The target is a bacterial DUF1858 domain-containing protein.

Target sequence: MIRYDKESEMDKKTIDLQKTVHALCSADPELAPLLAELGFTEIVKPIMLNTVGKVMTLPKGAAMRGIALPTIIRTLESHGYTVIEAPQEEKK

Starting binder sequence: SLAARIFRKIIKEFERRAPNILPDHREDFLRLIKEYKKTLALFVKNGEPEVLGEGLKDQVKFARDFLEWAEREVEKAAAATGTTPAAAAANN

Backbone model:
């Protein structure tokens, strides 16, 4: 398990699936165009991000749009992101 | 104003449909209603941004898509259990 310098290098490129779309795009503005290419064209716009984006996560948005979450994950990983999913509570 | 009227209509529709969607999705509806109410309050207090018009169409489209998706999900659950949508959305 290699955690030290590699994790530090990847902090700006880590996507936690439990974070809202607003939180993810605020941490990395370059994420928004990539999400738009994946089919999230409206939610990543600034006005939408500041309303809907504060509620939606990538798994929820994928379910709503009929986009396969594994496809989203593979595409994010191909652009240098590390995708994690922290343990989920029963509701959230 | 037009934006305020549209946001009030969206909020009213989400409130009207919340009892008739799956419980797991209802929490997302309630959080989204809260975000829309915050935005509406800012519009009423501070006025609307001049560039809101195109973002307003995105808000209407998203609200319709989300409501339609939630309805499809309760219909799928009803079909899977051989019940009505109301039974699938039943409150405890």

All structures and binding changes here are computed predictions, not experimental observations.

## Variant 1

R31->D with E35->S weakens predicted binding to the target. Both mutations sit on binder helix 2. D31 still rests against target V55, while the short S35 leaves target K54 and hydrogen-bonds to the backbone of target T51. Binder K61 also loses its salt bridge to target E42. The new hydrogen bond apparently does not repay these losses, and the starting design remains the baseline.

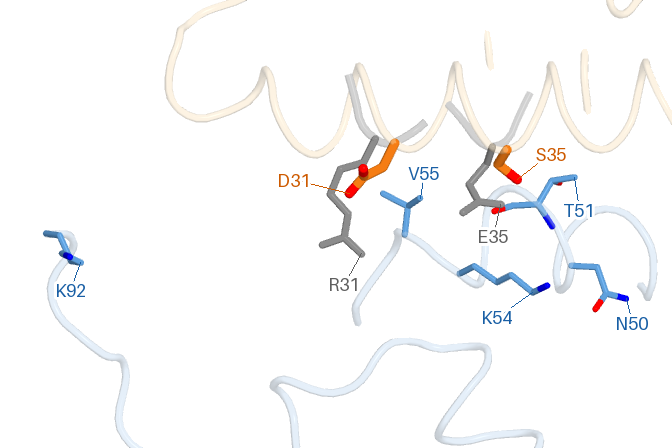
E35->S and R31->D near target T51, K54 and V55, with old side chains in gray, new ones in orange and target residues in blue. Here and below, any dashes link polar atoms that lie close in one sampled model; the discussion ignores those that don't recur across predictions.

## Variant 2

The E35->F, K61->T variant underperforms the baseline in modelled binding. F35 lies against target K54 and V55, but binder T39 comes off target T51. On helix 3, T61 escapes the like charge of target R65 at the price of the salt bridge to target E42. Either mutation could be responsible.

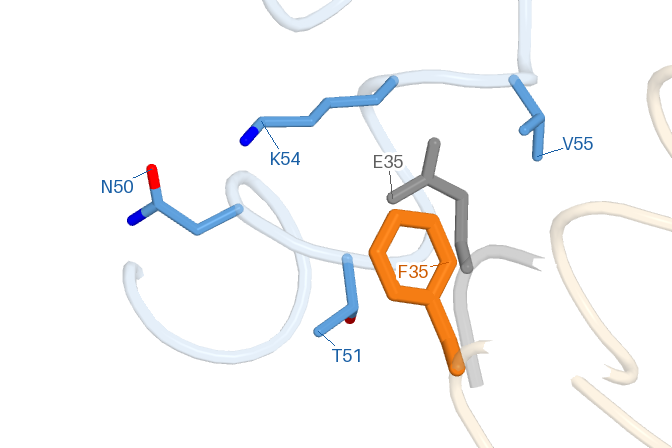
E35->F beside target N50, T51, K54 and V55.

## Variant 3

With F62->L and D65->N installed on helix 3, the design is expected to be a far inferior binder. No reliable bound structure emerges. In the baseline, F62 covers a hydrophobic patch of target M48, V52, M56 and M64, while D65 has no stable contact. Leucine may be too small to replace the ring, although its effect is not isolated.

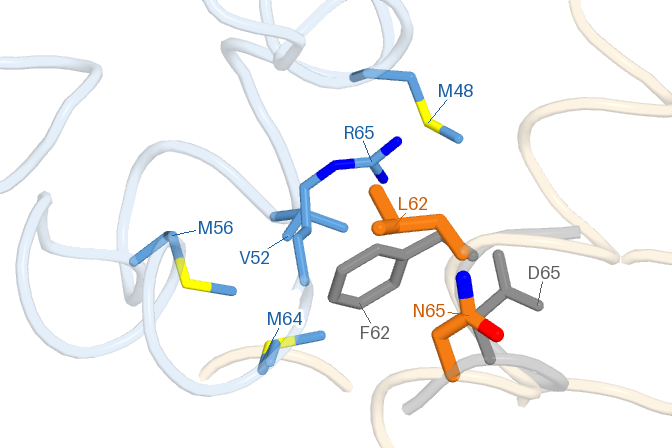
F62->L and D65->N with target M48, V52, M56, M64 and R65.

## Variant 4

If D28->T and F62->Y are applied, predicted binding stays roughly flat. On helix 2, T28 replaces a salt bridge to target K60 with a hydrogen bond. Y62 keeps target M48, V52 and M64 and exchanges M56 for I43, suggesting that the patch accepts another aromatic ring. The baseline is unchanged.

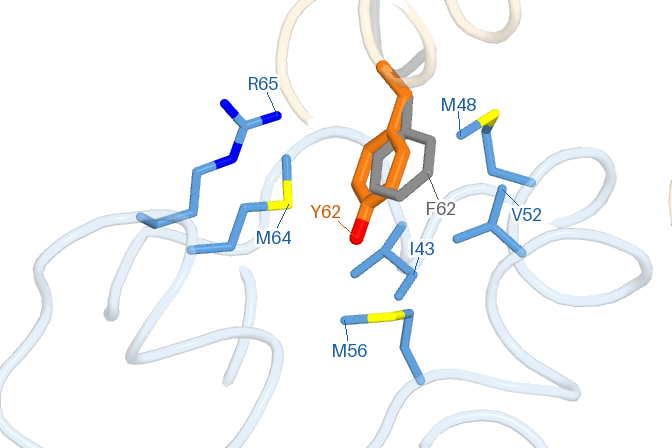
F62->Y among target I43, M48, V52, M56 and M64.

## Variant 5

L32->N with F66->L greatly weakens predicted binding, and the binder cannot be placed with confidence. In the baseline, L32 on helix 2 meets target V52 and V55, and F66 on helix 3 meets target M64. A polar amide against the valines and a smaller side chain against the methionine probably erode hydrophobic packing from both helices.

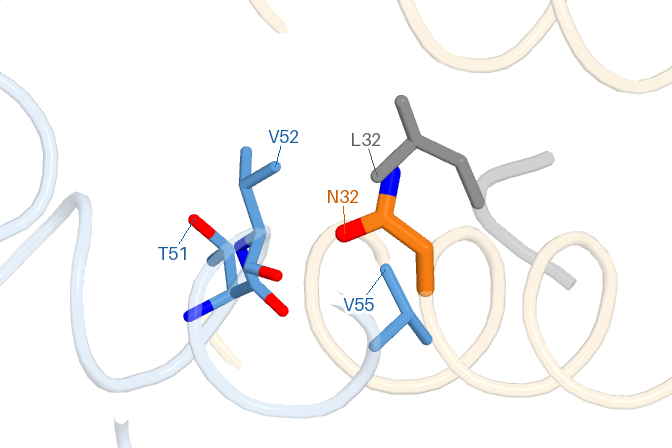
L32->N near target T51, V52 and V55.

## Variant 6

Computed binding for the E27->R, F62->I variant falls short of the baseline. Position 27 on helix 2 has no lasting target contact in either form. I62 touches target E42, M48 and V52 but no longer reaches M56 or M64, and binder D58 slips off target M48. As with leucine, an aliphatic side chain seems unable to span the patch.

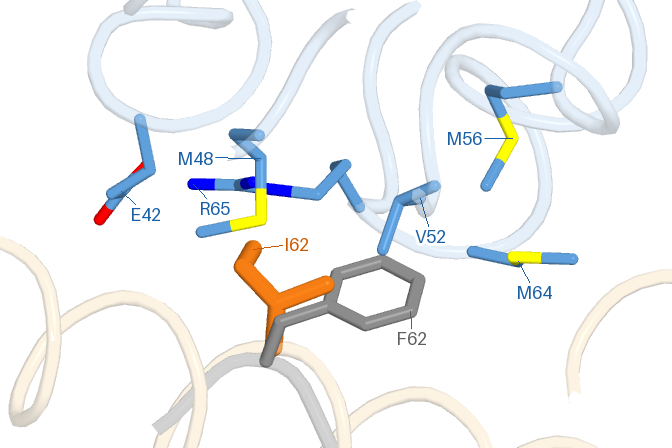
F62->I with target E42, M48, V52, M56 and M64.

## Variant 7

With L32->W and W69->V in place, the design is predicted to be a much poorer binder. Its bound arrangement is uncertain, so only the old contacts offer clues. W69 on helix 3 lies against target A63 and M64, which valine may not reach, while tryptophan at binder position 32 may crowd target V52 and V55.

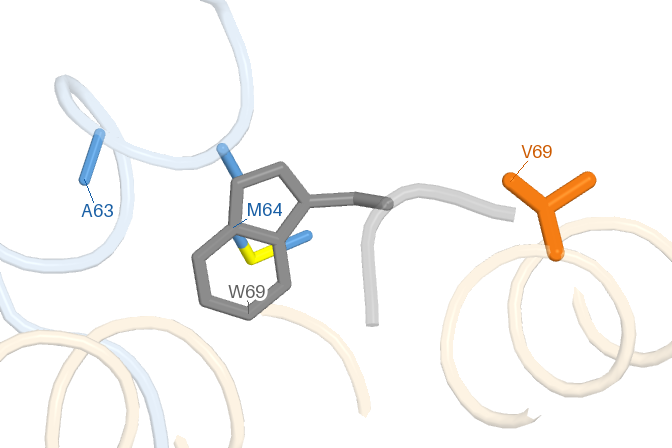
W69->V beside target A63 and M64, with the variant superimposed on the baseline's pose.

## Variant 8

If the binder takes R31->K and L52->A, modelled binding stays about level. K31 leans on target V55 as arginine does, presumably through the hydrocarbon part of its side chain. On helix 3, A52 gives up leucine's contact with target I47, which appears dispensable. The variant is not kept.

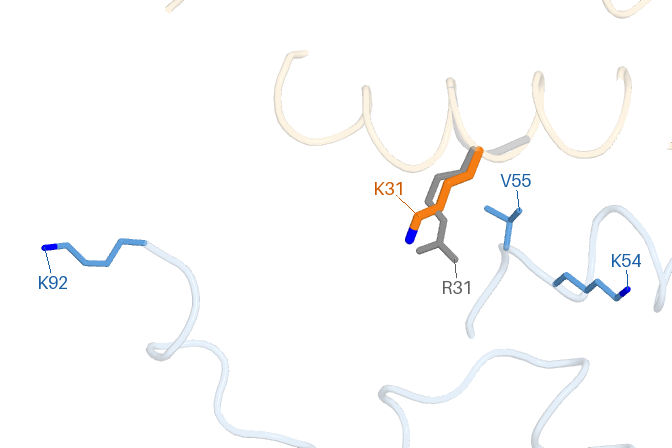
R31->K near target K54 and V55.

## Variant 9

E35->R with V51->E leaves predicted binding essentially unchanged. R35 stays against target K54 despite their like charges and adds target T51. Binder position 51 on helix 3 makes no stable contact before or after. Length and flexibility may matter more than the sign of the charge at position 35. The starting design is still the baseline.

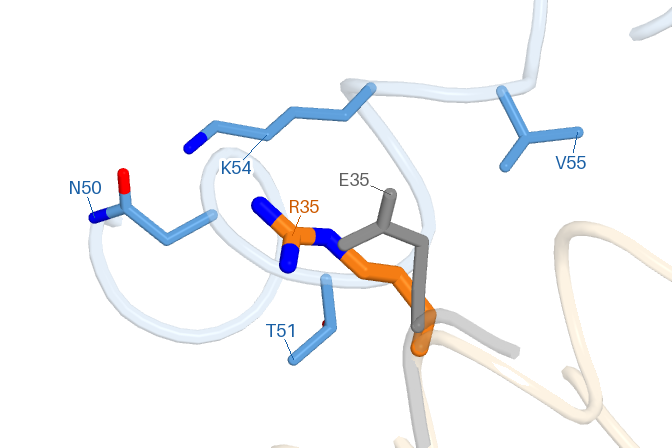
E35->R beside target N50, T51, K54 and V55.

## Variant 10

The H25->N, F29->I variant far outperforms the baseline in predicted binding. Neither original helix 2 residue holds a target contact, and I29 makes none either, but N25 hydrogen-bonds to target K60. That lysine also gains a salt bridge from binder D24 and packing from binder W69.

The closer engagement of K60 plausibly outweighs setbacks at target E42, which loses its salt bridge to binder K61 and now sits near the like charge of binder D58. The mutations' shares cannot be separated, and both enter the new baseline.

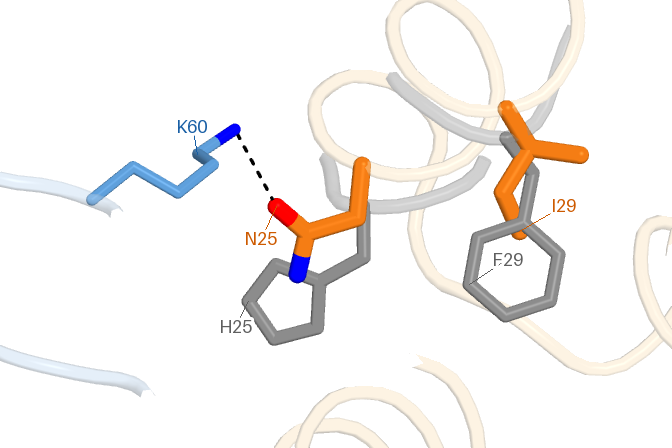
H25->N and F29->I with target K60.

## Variant 11

With D24->Q and D28->G installed, the design is expected to be an inferior binder. Both helix 2 aspartates form salt bridges to target K60 in the baseline. Q24 only grazes that lysine, and G28 retains just a faint contact with target V55. Removing both negative charges around K60 is the likely cost, and glycine may also loosen the helix.

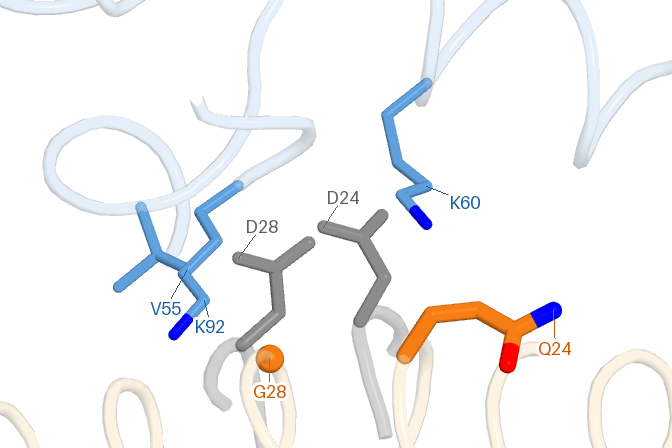
D28->G and D24->Q near target V55 and K60.

## Variant 12

If L32->Y and E35->Y are applied, computed binding goes down. Y32 keeps target V52 and V55, and Y35 adds V55 to its contacts with target T51 and K54. However, binder D28 no longer packs against target K60, and binder T39 leaves T51. The larger rings may be holding their neighbors away from the target.

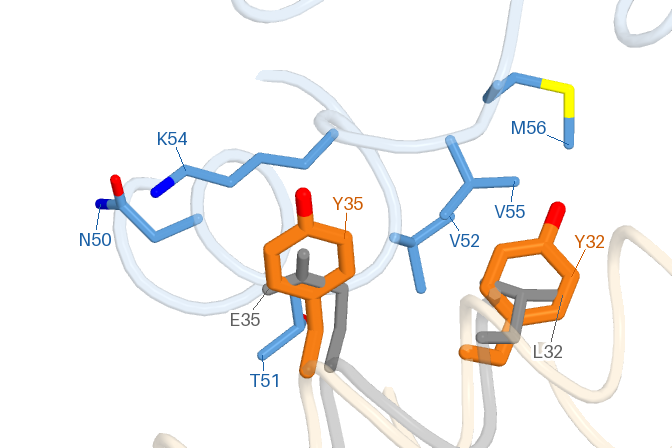
E35->Y and L32->Y with target T51, V52, K54 and V55.

## Variant 13

D28->T with R31->K strengthens predicted binding. T28 gives up the salt bridge to target K60 and only brushes target V55, M56 and K60, while K31 preserves the contact with V55. These contacts do not explain the gain. Each mutation appears earlier in a neutral pair, so the surrounding sequence may matter: binder D24 and N25 now engage K60, perhaps making D28 expendable. Both mutations join the baseline.

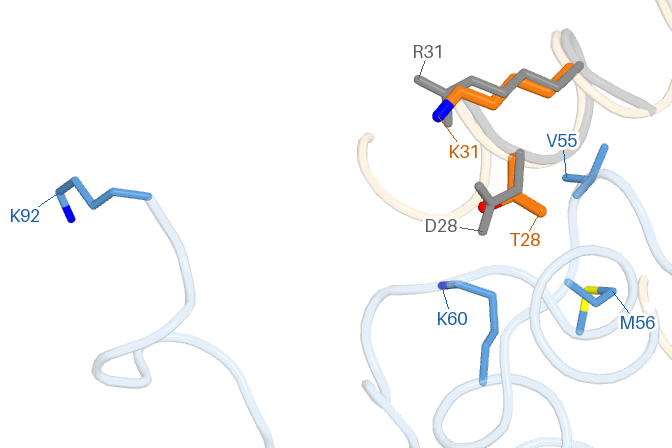
D28->T and R31->K near target V55, M56 and K60.

## Variant 14

The E35->Y, V74->A variant falls far below the baseline in modelled binding. Y35 spreads from target K54 onto T51 and V55, and binder T39 again loses T51. Binder T28 gains packing with V55 and a hydrogen bond to target K60, so the contacts account poorly for so large a drop. Position 74 on helix 3 has no stable target contact, though alanine there might weaken the binder's own packing.

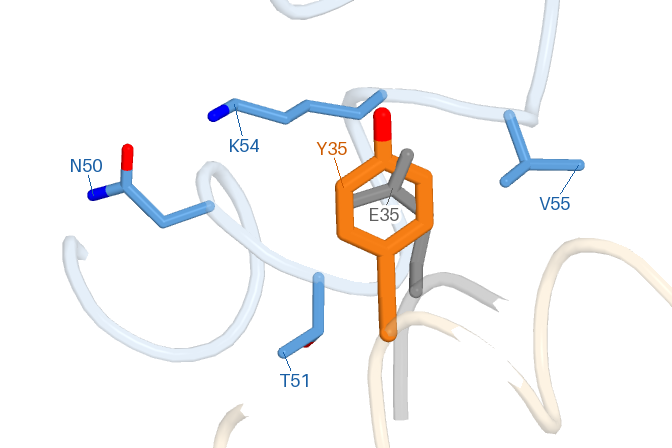
E35->Y beside target N50, T51, K54 and V55.

## Variant 15

With E35->Y and Y36->H on helix 2, the design is predicted to be a poorer binder. Y35 again covers target T51, K54 and V55. H36 only skims target T51 and V52, where Y36 rests against T51. Binder F66 and W69 also lose target M56 and K60, respectively. Every variant with a ring at position 35 fares worse, which suggests a poor fit, though each carries a second mutation.

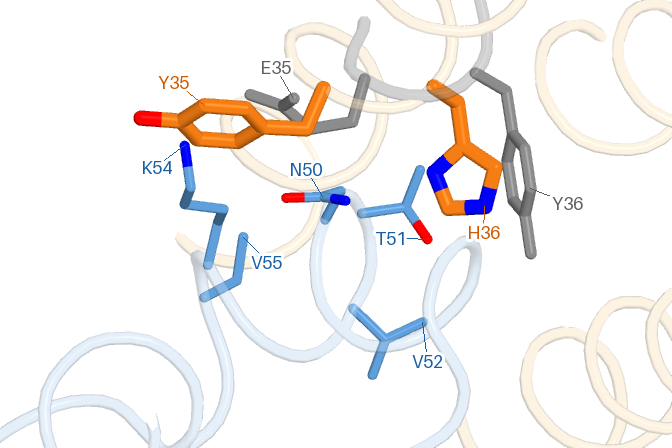
E35->Y and Y36->H with target T51, V52, K54 and V55.

## Variant 16

If I6->E and L42->E are applied to the binder, predicted binding goes up. Neither position, on helices 1 and 2 respectively, has a lasting target contact before or after. Binder Y36 gains target V52, and binder D58 is no longer near the like charge of target E42. Binder Q59 leaves target M48 and trades its hydrogen bond to target T51 for packing. The benefit looks indirect, perhaps from a small shift of the helices, and both mutations are carried forward.

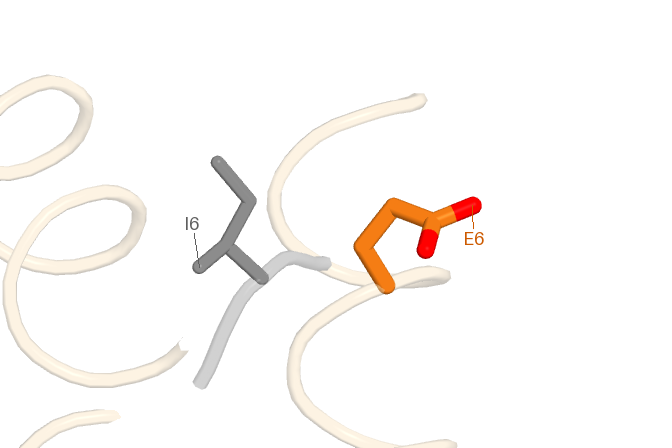
I6->E, with no target residue near enough to be drawn.

## Variant 17

L32->M with N92->E weakens modelled binding. M32 meets the same target V52 and V55, and the binder's terminal loop residue 92 stays without a stable contact. Elsewhere the changes are mixed: binder F66 loses target K60, for example, while binder Y36 gains target T51. No clear cause stands out, though flexible methionine may fit the valines less snugly than leucine.

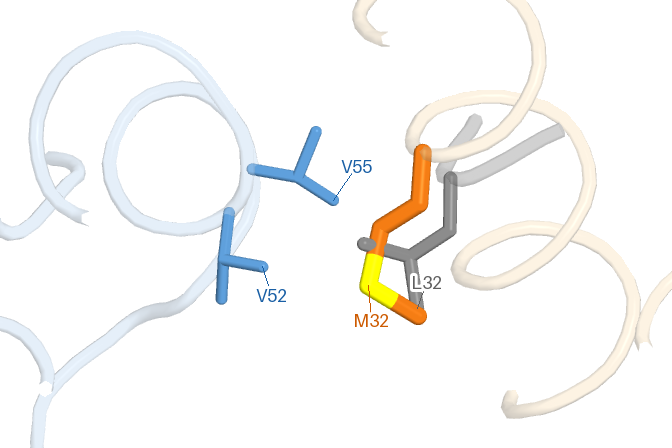
L32->M against target V52 and V55.

## Variant 18

The L32->E, D58->L variant trails the baseline by a wide margin in predicted binding, and yields no trustworthy complex. E32 would press a charge against hydrophobic target V52 and V55. On helix 3, D58 touches target M48 and forms a salt bridge to target K45, a bond that leucine cannot make. Either mismatch could contribute.

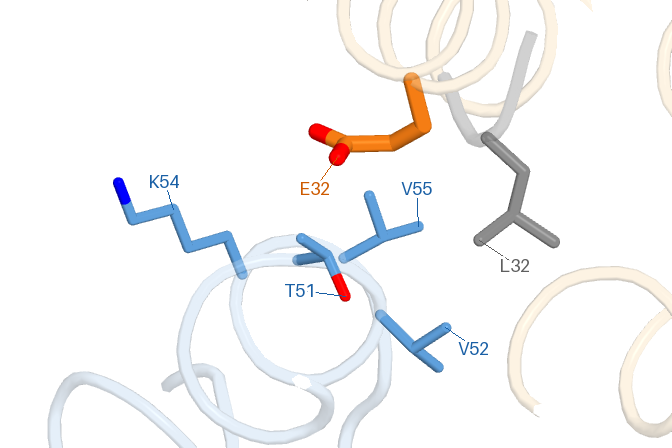
L32->E near target T51, V52, K54 and V55, with the variant superimposed on the baseline's pose.

## Variant 19

With D24->I and W69->L installed, the design is expected to be a far weaker binder. I24 loses the salt bridge to target K60. L69 keeps target M64 but forfeits tryptophan's packing against target K60 and A63, along with its hydrogen bond to the A63 backbone. Binder D65 also loses a salt bridge to target R65. Both mutations withdraw support from K60, which may explain the size of the drop.

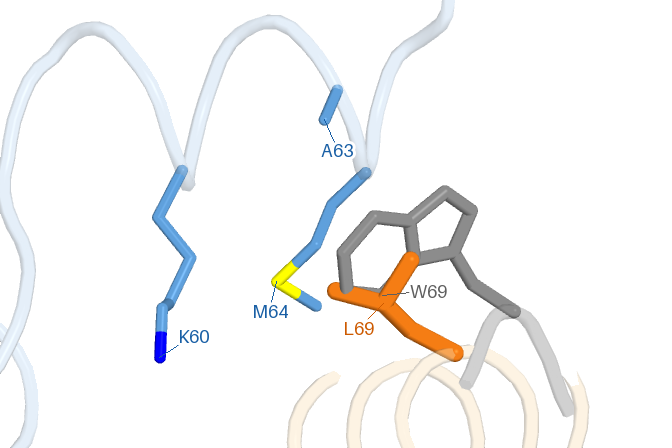
W69->L beside target K60, A63 and M64.

## Final design

Variant 16 is the best design overall, with a confidently modelled interface and far better predicted binding than the start. It carries I6->E, H25->N, D28->T, F29->I, R31->K and L42->E.

Final binder sequence: SLAAREFRKIIKEFERRAPNILPDNRETILKLIKEYKKTLAEFVKNGEPEVLGEGLKDQVKFARDFLEWAEREVEKAAAATGTTPAAAAANN

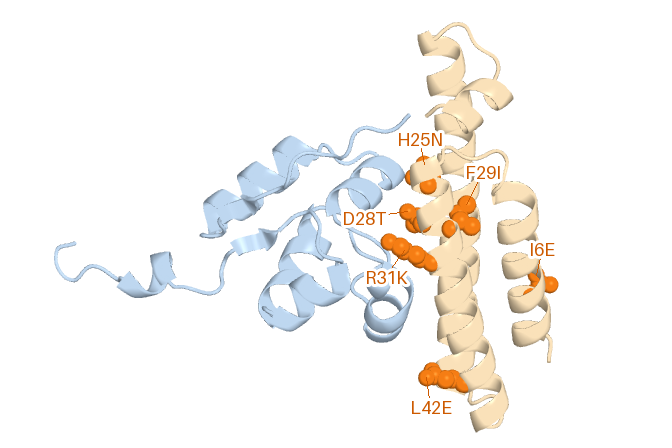
The final complex, with the target in pale blue, the binder in pale orange and side chains that differ from the start as orange spheres.

## What the target wants

The predictions favor a hydrophobic center with polar partners around it, though paired mutations make each preference an inference. On binder helix 3, position 62 suits an aromatic ring over target M48, V52, M56 and M64, with F66 and W69 extending the cover to target K60 and A63. On helix 2, leucine at 32 fits target V52 and V55 best, flanked by K31 and Y36.

At the rim, the favored design meets target K60 with an acid at binder position 24 and a hydrogen-bonding asparagine at 25, which seem to leave room for threonine at 28. Binder D58 and D65 pair with target K45 and R65, and a long, flexible, charged side chain at 35 lies along target K54. Positions outside the interface may help indirectly.

The predictions disfavor aliphatic replacements for the rings at binder positions 62, 66 and 69, polar or bulky residues at 32, aromatic rings at 35, and leaving target K60 without an acidic partner.